Client: The target is a catechol 2,3-dioxygenase-like lactoylglutathione lyase family enzyme from Chitinophaga: MKLNHANLPVPDVPALRDFFVQYFHFTVLAAPAPDKFVVLRDDAGFILNLMQAKESPEESGYPRNFHIGFFVDTPEQVRAQYAALNAAGIRTGDMEELRRGGFSSVTFYCHAPGGLLVEVSSQS

The starting binder is a nanobody: QVQLVESGGGLVQPGGSLRLSCVASGFISSPHDMNWFRQAPGKEREFVAGVTRTGVYTYYADSVKGRFTVSRDDAKNTVYLQMNSLKPEDTGVYYCKRNGKFGEPPLWGQGTQVTVSS

Modelled complex:
Amino acid sequence: MKLNHANLPVPDVPALRDFFVQYFHFTVLAAPAPDKFVVLRDDAGFILNLMQAKESPEESGYPRNFHIGFFVDTPEQVRAQYAALNAAGIRTGDMEELRRGGFSSVTFYCHAPGGLLVEVSSQS
Amino acid sequence: QVQLVESGGGLVQPGGSLRLSCVASGFISSPHDMNWFRQAPGKEREFVAGVTRTGVYTYYADSVKGRFTVSRDDAKNTVYLQMNSLKPEDTGVYYCKRNGKFGEPPLWGQGTQVTVSS
Repeated sequence: MKLNHANLPVPDVPALRDFFVQYFHFTVLAAPAPDKFVVLRDDAGFILNLMQAKESPEESGYPRNFHIGFFVDTPEQVRAQYAALNAAGIRTGDMEELRRGGFSSVTFYCHAPGGLLVEVSSQS
Repeated sequence: QVQLVESGGGLVQPGGSLRLSCVASGFISSPHDMNWFRQAPGKEREFVAGVTRTGVYTYYADSVKGRFTVSRDDAKNTVYLQMNSLKPEDTGVYYCKRNGKFGEPPLWGQGTQVTVSS
């Protein structure tokens, strides 16, 4: 078995739908309640459900350091995504490049609508 | 508290050049990734160029590739935008933006006006 879906409570379903469709190549598989519940699918078949949170969280709505992540194949893909998100005015942290003991990584985080942190990383 | 101050804007004829500076004032413990944006009257702010905190990776909007160069001098806490072969459509207020570390908000400068007109 493999982890192949998640249900994510969010404060603004249309905003997160548009964010993932526009910047992370998700498609809308179903929208039973477009303002409250949508089903997204990525190119690999992973299912991400966005569900309206029952109550608005007081802050980000997530525990400190909660995030979801995308591993991509190459550092150039990380850099391309970083450039695209910054060009769109999406808040990102600094891009970190690390090289230790024959391993390397290129990683950044961005802020999706509603305070969700999203990691983009290439490990090699 | 860190502030970003842009300078070097002005009036220039088409085909001319300008060099913008973005100086960070206050205590700077480490460098950050930096971007340039611009905004023409009545339009949305648009991306121009960016440089990573190491200076190794730079990236540009298609409309400015080959004409603009972003660079940094960390000894002076300054990021530059060299603008060559300026066109009237490059007119606008130019802002620098500093990204932050994980969990930190970005920082914006107040902008410097660039006008390209004959």

How does it sit?

Consultant: Every structure and binding effect here is computed, not measured. Numbering runs sequentially along each chain, without an antibody scheme.

The nanobody covers a target helix bearing Arg79, Tyr82, Ala83 and Asn86, the following loop from Arg91 to Met95, and nearby strands. In CDR1, His32 and Asp33 hydrogen-bond to that loop. In CDR2, Arg53 forms a salt bridge with target Glu96, while Tyr57 and Tyr59 lie against the helix. In CDR3, Asn99 hydrogen-bonds to helix and loop, Gly100 pairs with the loop's backbone, and Phe102 rests on the strands.

Client: What does changing arginine 53 to isoleucine do?

Consultant: The variant is predicted to bind worse. Arginine lies against target Asp94 and pairs with Glu96, whereas the variant has no reliable placement. Isoleucine probably offers too little to this acidic patch.

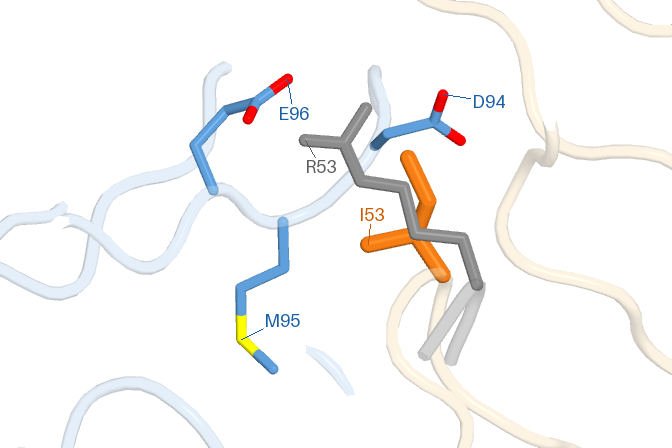
Arginine 53 to isoleucine, overlaid on the parent pose near target Asp94 and Glu96, with the old side chain gray, the new orange and target residues blue. The close-ups each come from a single predicted structure, whose polar contacts are dashed; the text follows the consensus of the predictions, so the two can differ.

Client: And glycine 100 to alanine?

Consultant: It is predicted to bind worse. Glycine makes a backbone-to-backbone hydrogen bond with target Asp94, and with alanine the binding position becomes uncertain. Even a methyl group may hinder that close approach.

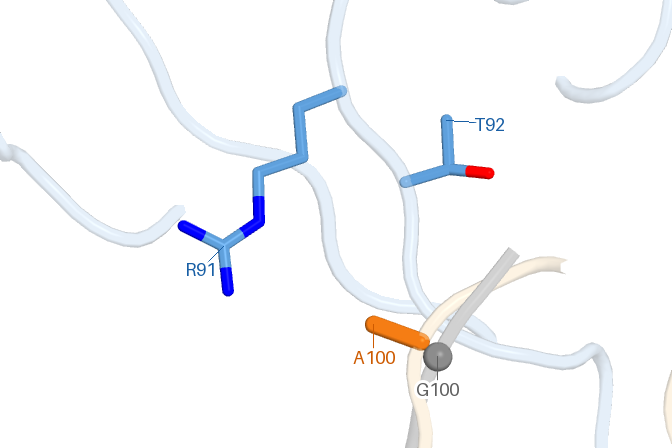
Glycine 100 to alanine, near target Arg91 and Thr92.

Client: What about phenylalanine 102 to valine?

Consultant: This variant is predicted to bind far better and becomes the parent sequence, on which later changes build. Valine keeps the contacts with target Tyr109 and Leu117. Elsewhere, binder Asn35 gains a hydrogen bond to target Asn86, and binder Gly100 gains another to target Asp94. The smaller side chain may let the nanobody settle closer.

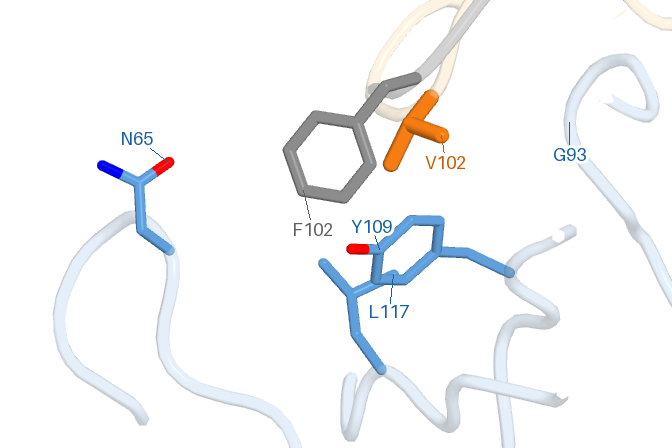
Phenylalanine 102 to valine, beside target Tyr109 and Leu117.

Client: Suppose we combine histidine 32 to leucine, tyrosine 59 to leucine and proline 106 to isoleucine?

Consultant: Predicted binding is far worse. In the parent sequence, His32 hydrogen-bonds to target Asp94, Tyr59 covers the target helix, and Pro106 leans on target Arg91. No dependable pose emerges, and the blame cannot be assigned to one change.

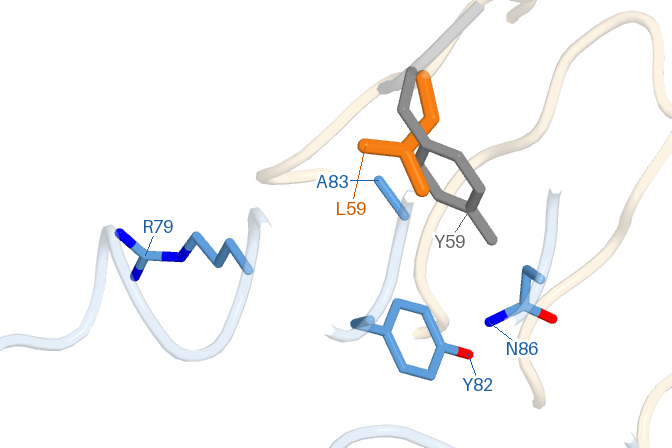
Tyrosine 59 to leucine, overlaid on the parent pose near target Tyr82, Ala83 and Asn86.

Client: How about tyrosine 57 to histidine, glycine 100 to leucine and proline 106 to serine?

Consultant: That combination is predicted to bind far worse. The original residues touch target Arg79, Asp94 and Arg91 respectively, but the variant cannot be placed reliably. Leucine at 100 is a suspect, given the alanine result, though it isn't isolated here.

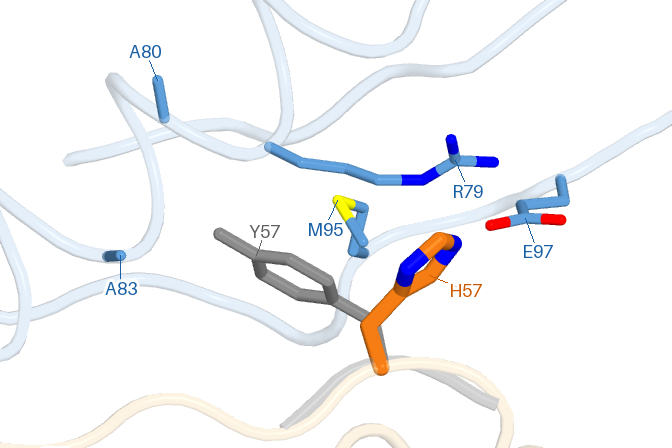
Tyrosine 57 to histidine, overlaid on the parent pose near target Arg79 and Met95.

Client: And glycine 100 to aspartate alone?

Consultant: Far worse binding is predicted. Glycine's backbone bonds to target Asp94 give way to an uncertain pose. Aspartate adds bulk and negative charge near an acidic target residue, and either could hurt.

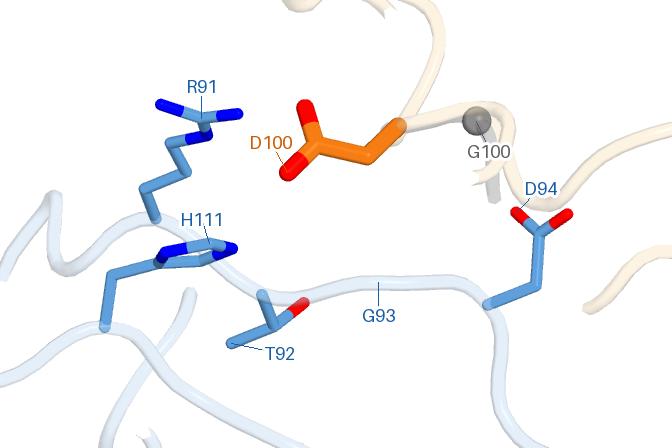
Glycine 100 to aspartate, overlaid on the parent pose near target Arg91, Asp94 and His111.

Client: What happens with tyrosine 57 to aspartate?

Consultant: The design is predicted to bind worse. Tyrosine lies against target Arg79 and hydrogen-bonds to its backbone. Aspartate makes a salt bridge with that arginine but also approaches the target's negative Glu97, and binder Asn35 and Tyr59 lose their contacts with target Asn86. The new ion pair apparently doesn't cover those costs.

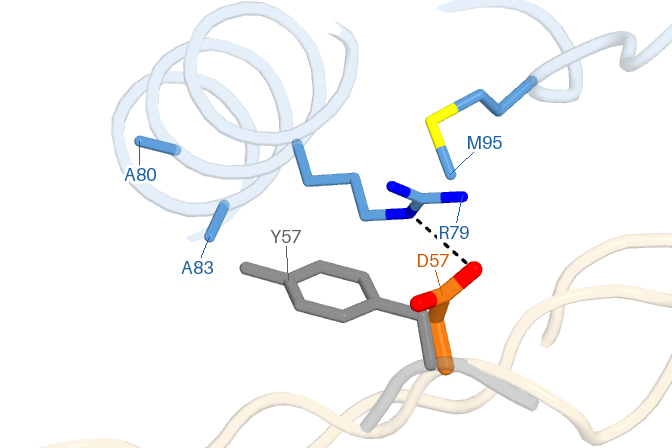
Tyrosine 57 to aspartate, near target Arg79, Ala83 and Met95.

Client: Take arginine 53 to glutamine, glutamate 104 to threonine and proline 105 to phenylalanine.

Consultant: Together they are predicted to make binding worse. Glutamine trades salt bridges with target Asp94 and Glu96 for hydrogen bonds to Glu96 and the Met95 backbone. Phenylalanine rests against target Arg91, but threonine loses glutamate's backbone bond to it, and binder Asn35 no longer bonds to target Asn86. Losing the positive charge may matter, though the effects are entangled.

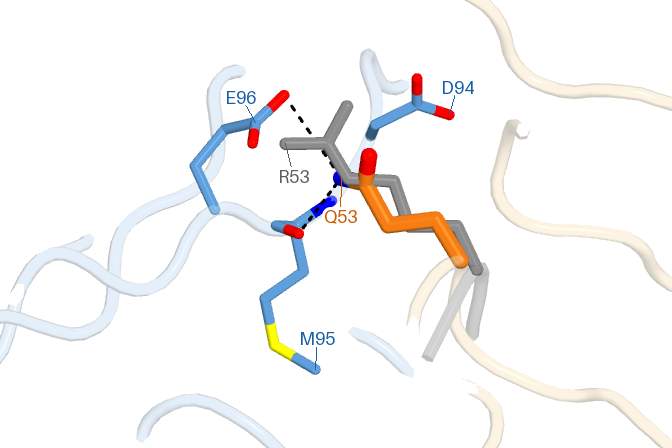
Arginine 53 to glutamine, beside target Asp94, Met95 and Glu96.

Client: What of arginine 53 to lysine, threonine 58 to isoleucine and valine 102 to threonine?

Consultant: This variant is predicted to bind better, so all three enter the parent sequence. Lysine keeps the salt bridge with target Glu96, though not the one with Asp94. Threonine, shaped much like valine, still meets target Tyr109 and Leu117. Position 58 has no lasting target contact either way, and binder Asn35 loses its bond to target Asn86. These contacts don't explain the gain.

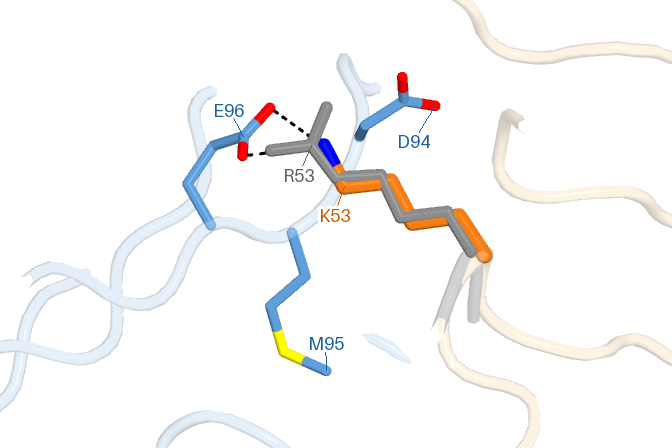
Arginine 53 to lysine, beside target Asp94, Met95 and Glu96.

Client: And histidine 32 to asparagine, asparagine 35 to glutamine and tyrosine 59 to methionine?

Consultant: The prediction is worse binding. Positions 32 and 59 keep their contacts, and the longer glutamine hydrogen-bonds to target Asn86, which asparagine only grazes. However, binder Asn99 loses its own bond to Asn86, so the two may compete for that partner. The other changes could also contribute.

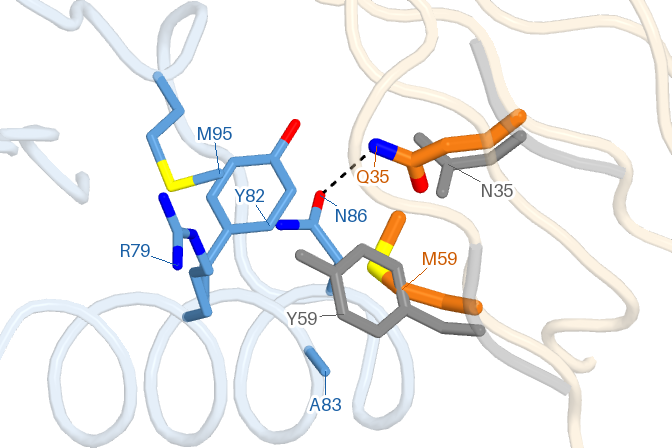
Tyrosine 59 to methionine and asparagine 35 to glutamine, near target Tyr82, Ala83 and Asn86.

Client: How does proline 105 to glutamate fare?

Consultant: It is predicted to bind about the same, and proline stays. Proline only brushes target Arg91, while glutamate forms a salt bridge with it. The cost of shedding water or loosening the binder's loop may offset that attraction.

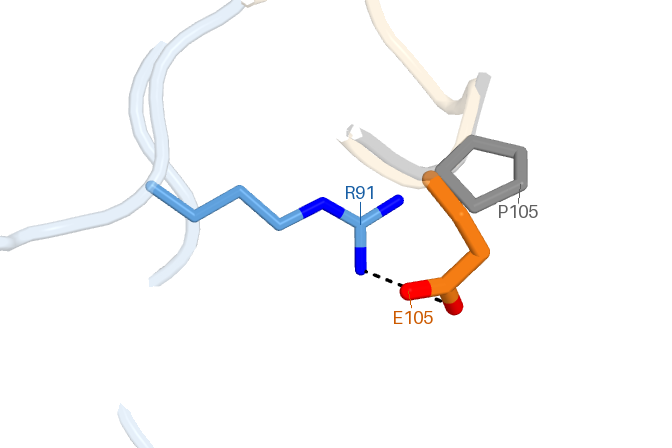
Proline 105 to glutamate, beside target Arg91.

Client: Consider aspartate 33 to proline, tyrosine 59 to glutamate and glutamate 104 to methionine.

Consultant: That variant is predicted to bind far worse, with no trustworthy pose. Binder Asp33 hydrogen-bonds to target Tyr82, Asp94 and Met95, despite sharing Asp94's charge. Proline lacks both its polar side chain and its backbone NH. The other changes also put contacts with the target helix and Arg91 at risk, so the cause stays open.

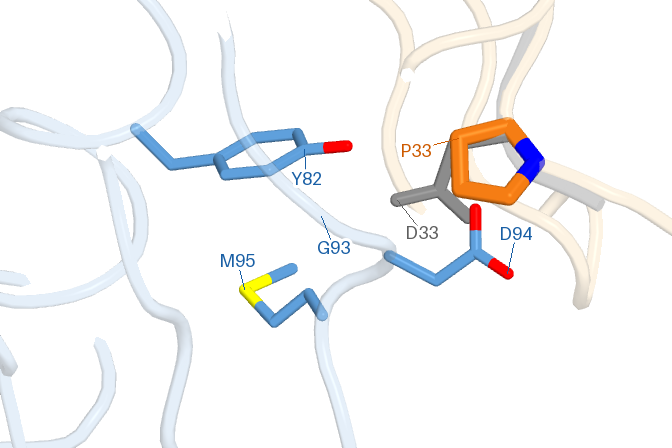
Aspartate 33 to proline, overlaid on the parent pose near target Tyr82, Asp94 and Met95.

Client: What about threonine 54 to serine?

Consultant: Predicted binding is essentially unchanged, so threonine remains. Neither residue touches the target consistently, which probably makes the methyl group unimportant.

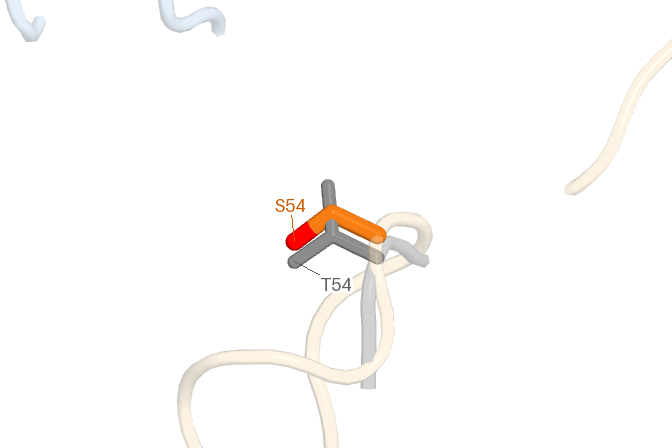
Threonine 54 to serine, with no target residue close enough to draw.

Client: And tyrosine 57 to phenylalanine?

Consultant: It is predicted to bind better and becomes the parent sequence. Tyrosine touches target Arg79 and Met95, and phenylalanine reaches Tyr82 and Ala83 as well. Dropping the hydroxyl seems to let the ring nestle between helix and loop.

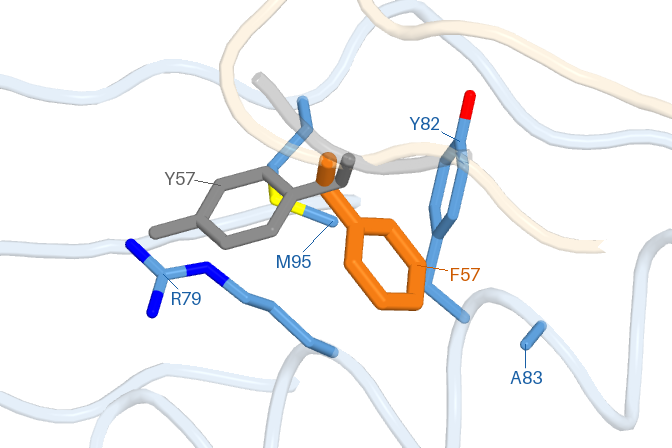
Tyrosine 57 to phenylalanine, among target Arg79, Tyr82, Ala83 and Met95.

Client: What does threonine 54 to serine do in this parent sequence?

Consultant: The variant is predicted to bind about equally well and isn't kept. Threonine has no stable target contact, and serine merely skims target Glu97, apparently too lightly to matter.

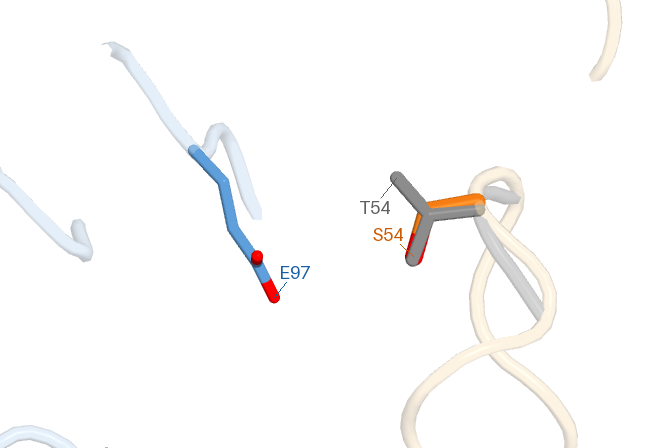
Threonine 54 to serine, near target Glu97.

Client: How about aspartate 33 to histidine, tyrosine 59 to histidine and glutamate 104 to serine?

Consultant: Binding is predicted to be far worse. In the parent sequence, Asp33 links the target's helix and loop, Tyr59 lies along that helix, and the Glu104 backbone bonds to target Arg91. The variant finds no convincing pose. Both variants altering this trio fare poorly, but neither shows which position matters most.

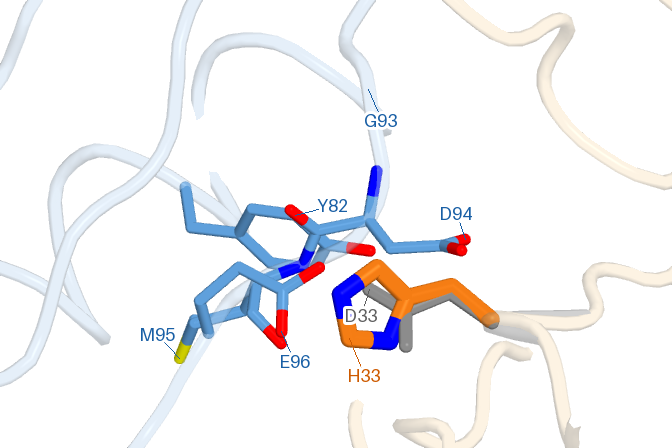
Aspartate 33 to histidine, overlaid on the parent pose near target Tyr82, Asp94 and Met95.

Client: Which design comes out best?

Consultant: The one with arginine 53 to lysine, tyrosine 57 to phenylalanine, threonine 58 to isoleucine and phenylalanine 102 to threonine, by way of valine. It is predicted to bind far better than the start, with a confidently modelled interface.

Its sequence is: QVQLVESGGGLVQPGGSLRLSCVASGFISSPHDMNWFRQAPGKEREFVAGVTKTGVFIYYADSVKGRFTVSRDDAKNTVYLQMNSLKPEDTGVYYCKRNGKTGEPPLWGQGTQVTVSS

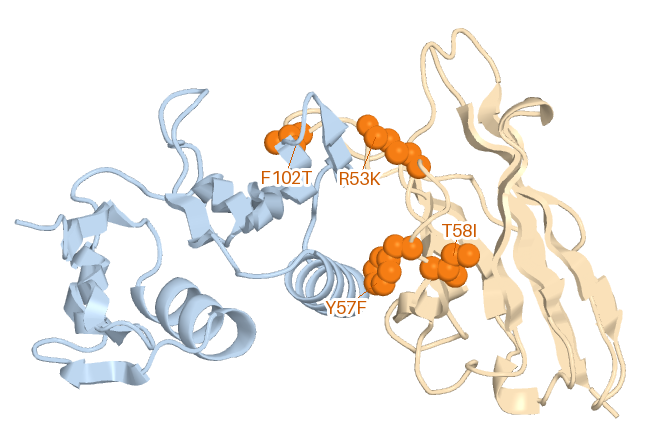
The whole final complex, with the target pale blue, the binder pale orange and side chains that differ from the start as orange spheres.

Client: So what does this target want from a binder?

Consultant: The predictions favor a hydrogen-bonded center flanked by snug packing. Binder His32, Asp33 and Gly100 hold the target loop around Asp94, while binder Asn99 links target Tyr82, Asn86 and Thr92. Of these binder positions, only 100 is changed alone, and glycine is favored there.

Around that center, they favor a positive side chain at 53 facing target Glu96, phenylalanine at 57 against the helix, and compact valine or threonine at 102 over target Tyr109 and Leu117. Binder Tyr59 on the helix, and Glu104 and Pro106 beside target Arg91, seem worth keeping, though that evidence comes from combined changes.

They disfavor adding a side chain at 100, removing the charge at 53, or swapping the ring at 57 for an acid. A new salt bridge or hydrogen bond is no guarantee of better predicted binding, especially when existing contacts are lost with it.